Mutating a minibinder against an Enterococcus helix-turn-helix regulator

The target is a helix-turn-helix transcriptional regulator from Enterococcus.

Target sequence: MRYIHENYREHITLDTLADHLHLSRYHTSRLIKNTLGMTFSLYLMIYRIEVAKKELSTSDRSISEISVRAGFNDPNYFSKKFKKATTYTPKEYRKIYRGKATVIDSRLEL

Starting binder: SEDEEEEKRRIREMARNGEDPQEVFEAALRLAMKVKREAERAGLSEQEAYEEAPKVLGELLLDLLRIPSQ

Structure prediction before any mutation:
Amino acid sequence: MRYIHENYREHITLDTLADHLHLSRYHTSRLIKNTLGMTFSLYLMIYRIEVAKKELSTSDRSISEISVRAGFNDPNYFSKKFKKATTYTPKEYRKIYRGKATVIDSRLEL
Amino acid sequence: SEDEEEEKRRIREMARNGEDPQEVFEAALRLAMKVKREAERAGLSEQEAYEEAPKVLGELLLDLLRIPSQ
Repeated sequence: MRYIHENYREHITLDTLADHLHLSRYHTSRLIKNTLGMTFSLYLMIYRIEVAKKELSTSDRSISEISVRAGFNDPNYFSKKFKKATTYTPKEYRKIYRGKATVIDSRLEL
Repeated sequence: SEDEEEEKRRIREMARNGEDPQEVFEAALRLAMKVKREAERAGLSEQEAYEEAPKVLGELLLDLLRIPSQ
């Protein structure tokens, strides 16, 4: 699961995706815009917030560590965007949702 | 959905088998849009459905980008 990750942080960027596809940055972002109706920047923000939500609910990593692992350079910016996206600070989110995906979902078990 | 998980598996296998990266990426985009449309039909708000596509695509892109080049 961590082929390249052991040596480097994994970040999706327009440049790395374009290189992988053998396309220009322009054509790569156009494919995303034409198919999903959103800019690459917005796509990436939504995705990074989802990564952070999963890490907050399933791990004990610090908020600062989670922000870096999700691809943010600034924990304060991360917290601001996270609260805007979820209505909770990362700390509040963790308190509410810790363990819910694995232990409490009785609808799937019953 | 189970169809979604099966399609994710198929797309990952395409990448591992060395299929054209552009074709694999386009398959991932099509699945992401299918998930968005299914969410809309299930009654999610426009914003909620809009956010489903990035989740699916991001998951698949990490796998695509981790495929060894050598």

All structures and outcomes here are computed predictions, and none has been measured experimentally.

The first mutant is P21F/F25Y/K55Q. On binder helix 2, P21 rests against target H20 and L21, and F25 sits among target L17, L21, L31 and I32. K55, on helix 3, forms a salt bridge with target E50. The mutant is predicted to bind worse, so the starting design remains the current lead. No reliable pose emerges, but a tyrosine hydroxyl plausibly fits poorly among those aliphatic side chains.

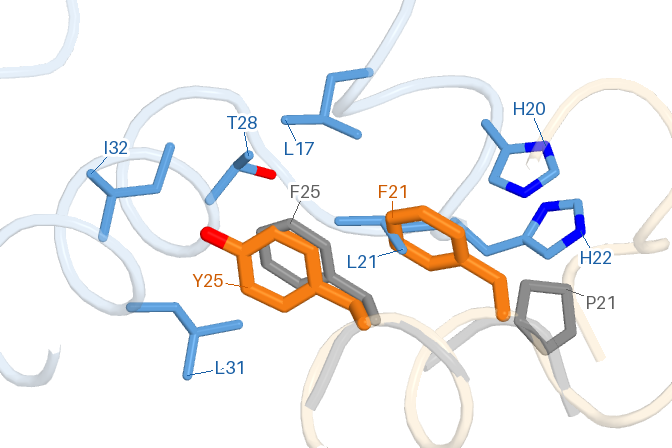
F25Y and P21F are overlaid on the starting pose near target L17, H20, L21, L31 and I32, with old side chains gray, new ones orange and target residues blue. These views use one predicted model apiece and draw its polar contacts as dashes; some don't hold up in repeat predictions, and the text doesn't count them.

L29Y/L57V/R66M replaces the leucine that meets target L31, T35 and L36, the leucine against target Y43, and a loop arginine paired with target E10. Predicted affinity is lower. The binder cannot be placed with confidence, so crowding at 29, shorter reach at 57 and the missing charge all remain possible causes.

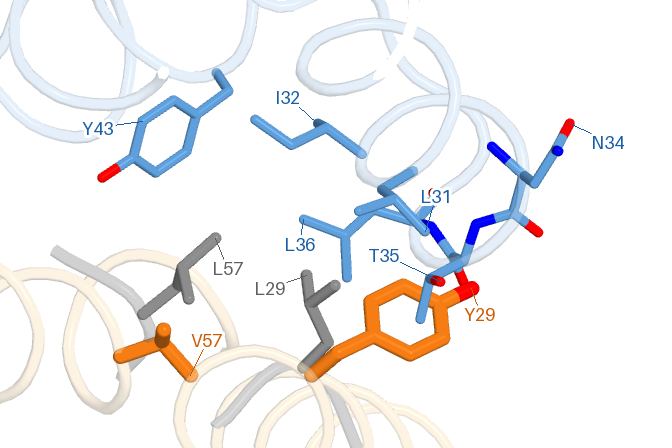
L57V and L29Y are overlaid on the starting pose beside target L31, T35, L36 and Y43.

Next comes M33F/Y50N/E51D. Binder M33 touches target T35 and L36, Y50 lies against target M38 and L42 while hydrogen bonding to the G37 backbone, and E51 contacts target I46. This mutant underperforms in silico. Its pose is uncertain, though asparagine would probably cover much less nonpolar surface than the tyrosine ring.

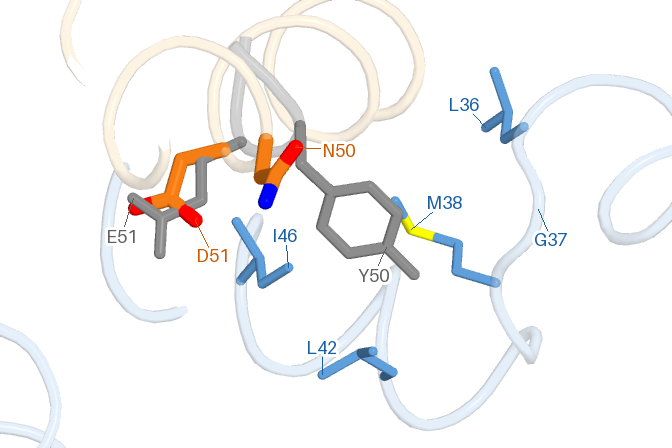
Y50N and E51D are shown on the starting pose with target G37, M38, L42 and I46.

K55E/L64E/L65I reverses the charge facing target E50 and changes two leucines at the end of helix 3, where L64 grazes target H20 and L65 packs against it. The combination is predicted to impair binding. There is no dependable model of the complex, but repulsion between binder E55 and target E50 is a reasonable suspect.

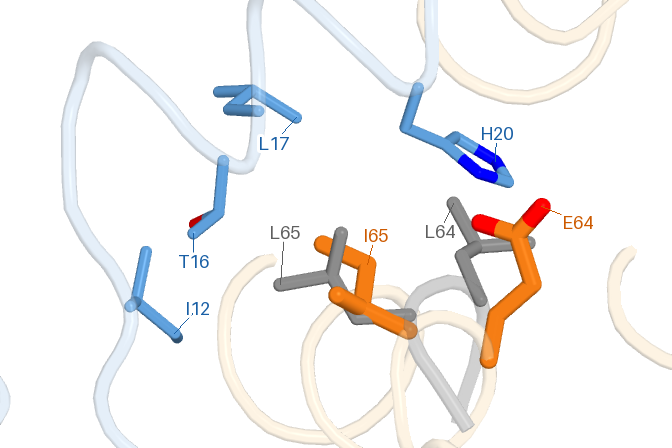
L65I and L64E are superimposed on the starting pose near target I12, T16, L17 and H20.

E51D/P54I/G58D runs along one face of helix 3. E51 touches target I46, P54 nestles against target M38, Y43 and I46, and the G58 backbone hydrogen bonds to target Y43. The mutant is predicted to bind worse. Its placement is unresolved, but the helix may lie too close to the target here to accommodate a branched residue at 54 or an aspartate at 58.

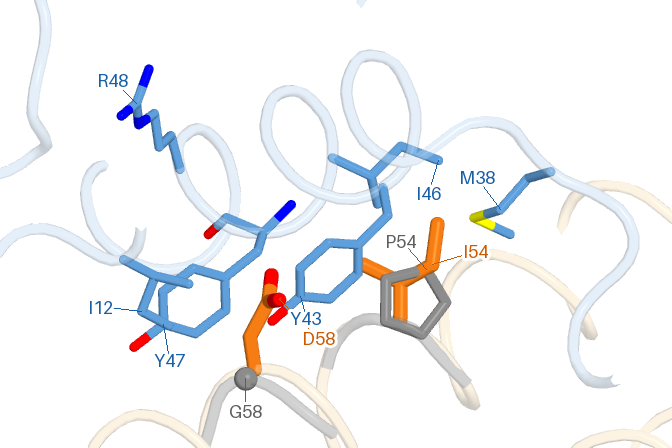
P54I and G58D are overlaid on the starting pose against target M38, Y43, I46 and Y47.

Q22L/P54M/R66K changes the same proline, the arginine paired with target E10, and Q22, which contacts target L23 and hydrogen bonds to the L21 backbone. Predicted affinity falls below that of the starting design. No trustworthy pose is available, although methionine, like isoleucine, may be too large for position 54, and leucine cannot make the glutamine's side-chain hydrogen bond.

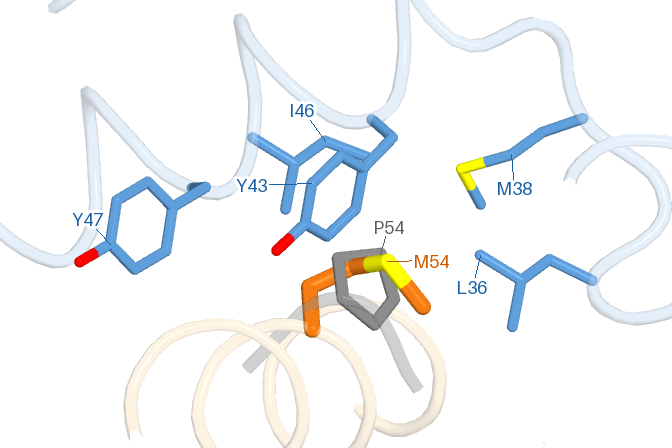
P54M is shown with target L36, M38, Y43, I46 and Y47.

In E5R/P54A/K55Y, the helix 1 glutamate being replaced has no stable target contact, while P54 sits against target M38, Y43 and I46 and K55 pairs with target E50. This mutant is predicted to bind far better and becomes the current lead, with all three mutations carried forward.

The binder shifts on the target. A54 fits against target Y43, I46 and Y47, with a backbone hydrogen bond to Y43. Y55 spreads across target Y47, E50, V51, I104 and L108 and hydrogen bonds to target K54, while R5 just brushes target L108 and L110. Some contacts disappear, including that of binder L62 with target Y47. The small alanine probably lets the helix settle while the tyrosine buries enough surface to outweigh the lost salt bridge, but their contributions cannot be separated.

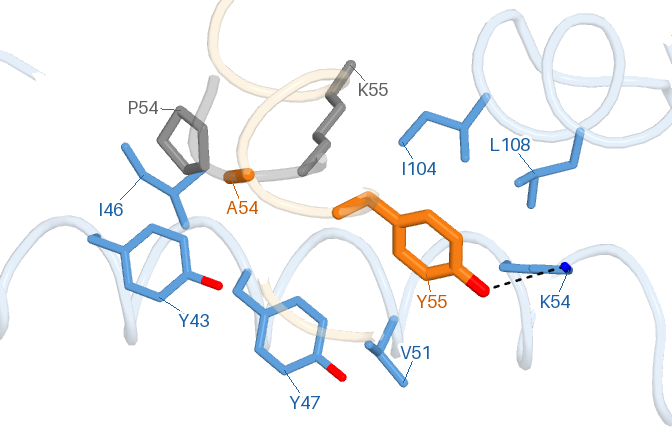
K55Y and P54A are shown among target Y43, I46, Y47, V51, K54, I104 and L108.

M33K/E51S/L64F is built on this new lead, in which M33 touches target T35 and L36, E51 pairs with target K53 but lies near the like-charged E50, and the L64 backbone hydrogen bonds to target H20. Predicted affinity is about the same, and the mutations are not kept. S51 hydrogen bonds to target E50, K33 retains only target T35, and F64 preserves the backbone bond. Relief of the repulsion may be offset by the lost salt bridge and packing.

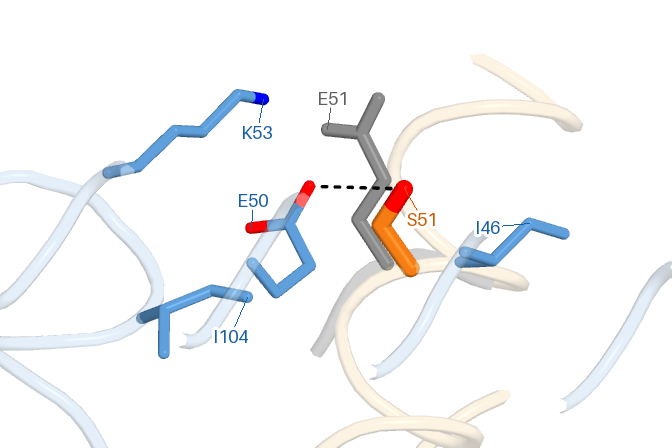
E51S is shown beside target I46, E50, K53 and I104.

D3E/E51S/E52G combines the same serine with mutations at D3, which has no persistent target contact, and E52, which forms a salt bridge with target R107. It outperforms the current lead in silico and takes its place, with all three mutations retained.

The pose moves again. S51 hydrogen bonds to target E50, G52 lightly touches target I104, L108 and L110, and E3 still has no steady partner. The binder's N-terminal region now engages the target's C-terminus: S1 and K8 hydrogen bond to the backbones of target L108 and L110, respectively, and R5 packs against target E109. Since E51S brought no net gain in the previous mutant, a likely explanation is that removing the side chain at 52 makes room for this target segment, although E52G is not tested alone.

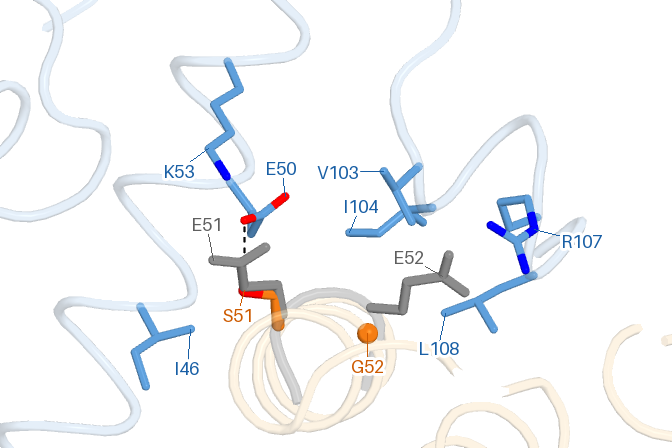
E51S and E52G are shown with target E50, K53, I104, R107 and L108.

E6R/M33K/D63E alters two binder residues without lasting target contacts, along with M33, which now rests on target T35. Predicted binding is essentially unchanged, and the current lead stays. K33 still contacts T35, presumably through the aliphatic part of its side chain, while R6 and E63 remain uninvolved.

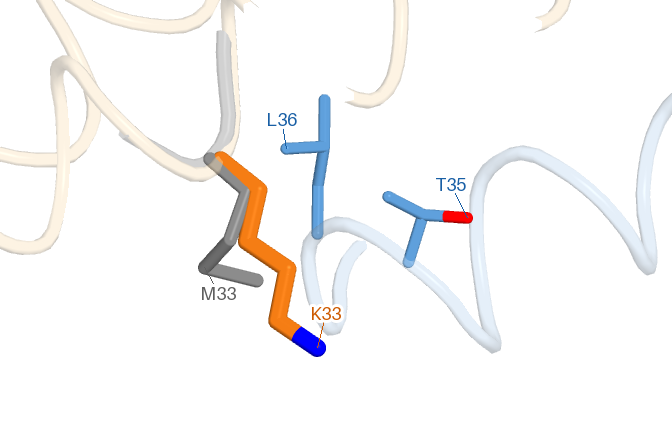
M33K is shown next to target T35 and L36.

Y55W/L57I/G58E changes the middle of helix 3, where Y55 contacts target Y47, E50, V51 and I104, L57 leans on target Y43, and the G58 backbone hydrogen bonds to that same tyrosine. Predicted affinity is far lower. No convincing pose is found. As with G58D, an acidic side chain may obstruct the close approach that glycine allows, though the larger tryptophan or the branched isoleucine could also contribute.

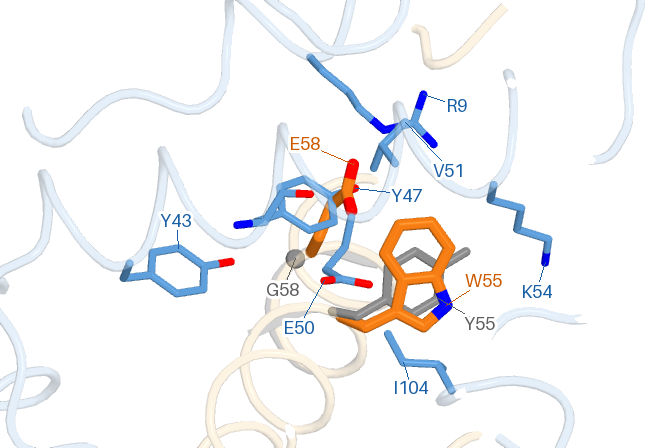
Y55W and G58E are overlaid on the current lead's pose near target R9, Y43, Y47, V51 and I104.

R5Y/P21Y/E59M involves all three binder helices. R5 packs against target E109 and L110, making both a salt bridge and a hydrogen bond to the backbone of E109. P21 only skims target H20 and L21, and E59 pairs with target R9 and hydrogen bonds to target Y47. The mutant is predicted to bind much worse. Y5 has no stable contact, M59 scarcely reaches target Y47, and Y21 adds nothing. Binder S1 also loses its bond to target L108. Removal of the two complementary charges is the likeliest cause.

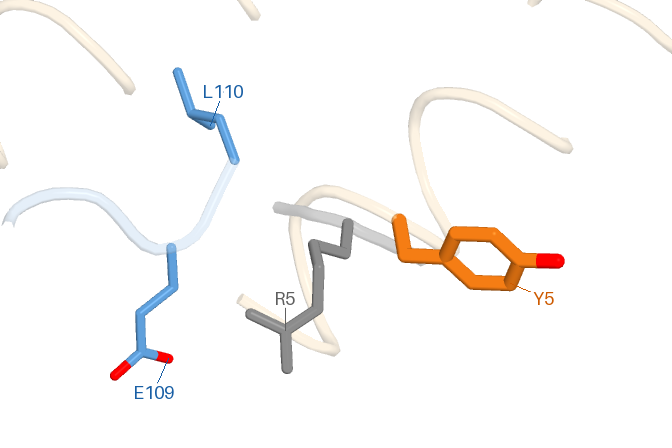
R5Y is shown with target E109 and L110.

F25V/E59F/P68W replaces the phenylalanine among target L17, L21, L31 and I32, the glutamate that engages target R9 and Y47, and a loop proline that grazes target Y8. It underperforms in silico by a wide margin. V25 reaches only target L21, and F59 contacts target R2 and Y47 without the former polar bonds. W68 finds target H20, while binder R5 loses its hydrogen bond and packing with target E109. The new aromatic contacts apparently cannot make up for a poorly covered hydrophobic patch and a missing salt bridge.

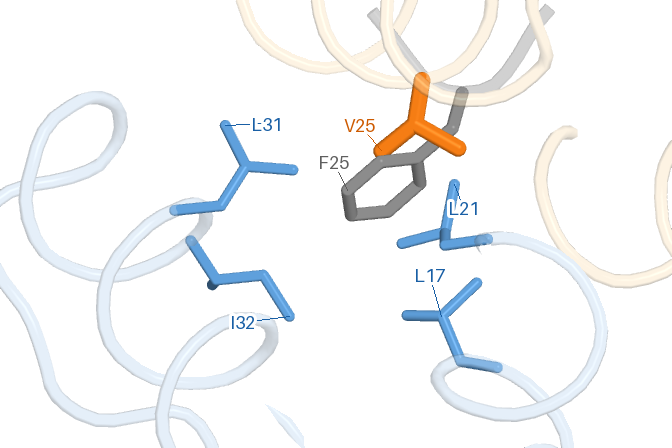
F25V is shown among target L17, L21, L31 and I32.

L61W/L64Y/I67Y puts aromatics near the binder's C-terminus. L61 sits against target I12, L17 and Y43, L64 has packing and a backbone hydrogen bond with target H20, and I67 touches target H11. These mutations are predicted to impair binding severely. W61 keeps only target L17, Y64 contacts target H20 without the hydrogen bond, and Y67 has no consistent partner. The rings are probably too bulky, taken together, for a surface that the aliphatic residues fit closely.

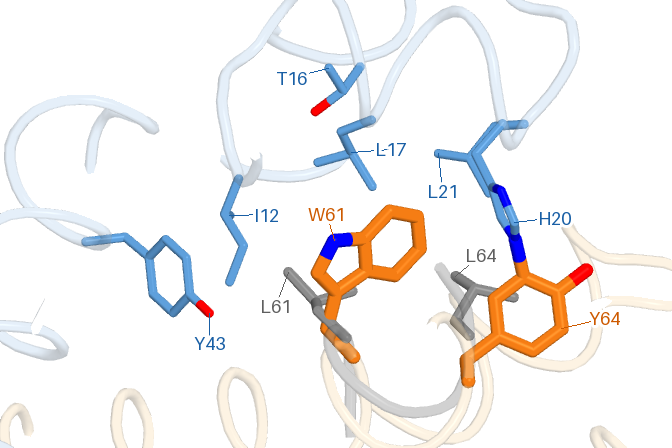
L61W and L64Y are shown with target I12, L17, H20 and Y43.

R5N/Y55F/L62I changes the arginine paired with target E109, the tyrosine spanning target Y47, E50, V51 and I104, and a leucine against target R9 and I12. Predicted affinity is lower than for the current lead. N5 keeps the hydrogen bond to the E109 backbone but not the salt bridge, F55 retains only target Y47 and I104, and I62 loses target I12. Binder S1, K8 and V35 also lose contacts with the target's C-terminus, suggesting that several modest losses add up.

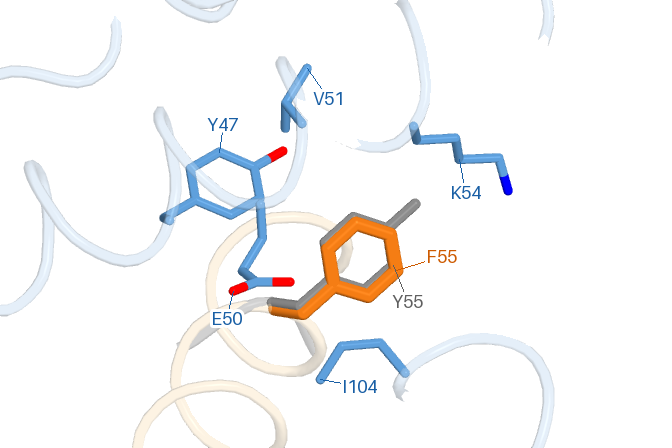
Y55F is shown beside target Y47, E50, V51, K54 and I104.

F25V/L29I/L64F alters F25 in its aliphatic patch, the neighboring L29 against target L31, I32 and T35, and L64 at target H20. The mutant is predicted to bind worse. V25 again holds only target L21, and I29 only target T35. F64 touches target L17 and H20 but lacks the backbone hydrogen bond. Because L64F was tolerated in an earlier combination, the more likely cause is that positions 25 and 29 no longer cover target L31 and I32.

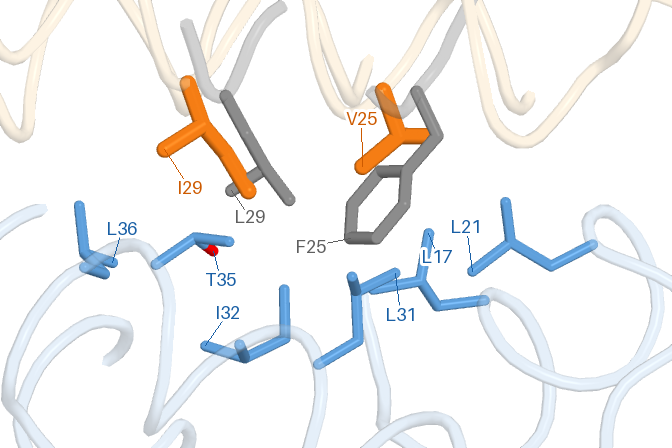
F25V and L29I are shown with target L17, L21, L31, I32 and T35.

The best design overall is E5R/P54A/K55Y with D3E/E51S/E52G added. It has a confidently modelled interface and is predicted to bind far better than the starting design.

Final binder: SEEEREEKRRIREMARNGEDPQEVFEAALRLAMKVKREAERAGLSEQEAYSGAAYVLGELLLDLLRIPSQ

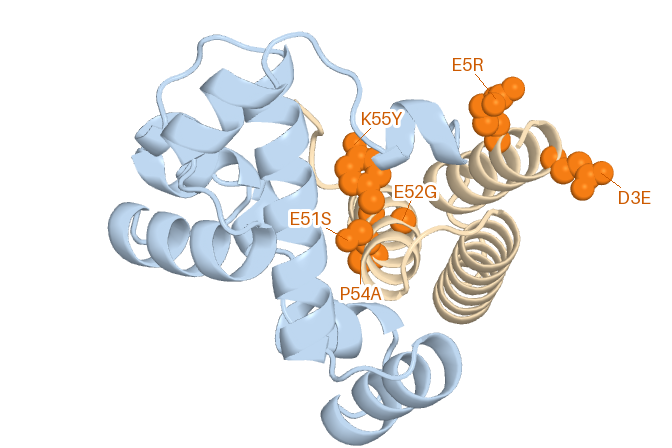
The final complex is shown with the target pale blue, the binder pale orange and the side chains that differ from the start as orange spheres.

The predictions favor a binder whose helix 3 lies close against the target helix carrying Y43, I46, Y47 and E50. That means small residues at binder positions 54 and 58, here alanine and glycine, and a tyrosine at 55 reaching from target Y47 to I104. Serine at 51 offers target E50 a hydrogen bond in place of a like charge, and glycine at 52 appears to leave room for the target's C-terminus. The hydrophobic contact rests on binder F25 and L29 over the patch around target L31 and I32, with leucines at 57, 61, 62, 64 and 65. The favored charges are arginine at 5 for target E109 and glutamate at 59 for target R9. Binder positions 3, 6 and 63 seem to matter little, and 33 tolerates lysine.

Because the mutations come in groups, these individual preferences are inferences. With that limit, the predictions argue against larger side chains at 54 or 58, an acid at 55, a small residue at 25, a cluster of aromatics at 61, 64 and 67, and removal of the charges at 5 and 59.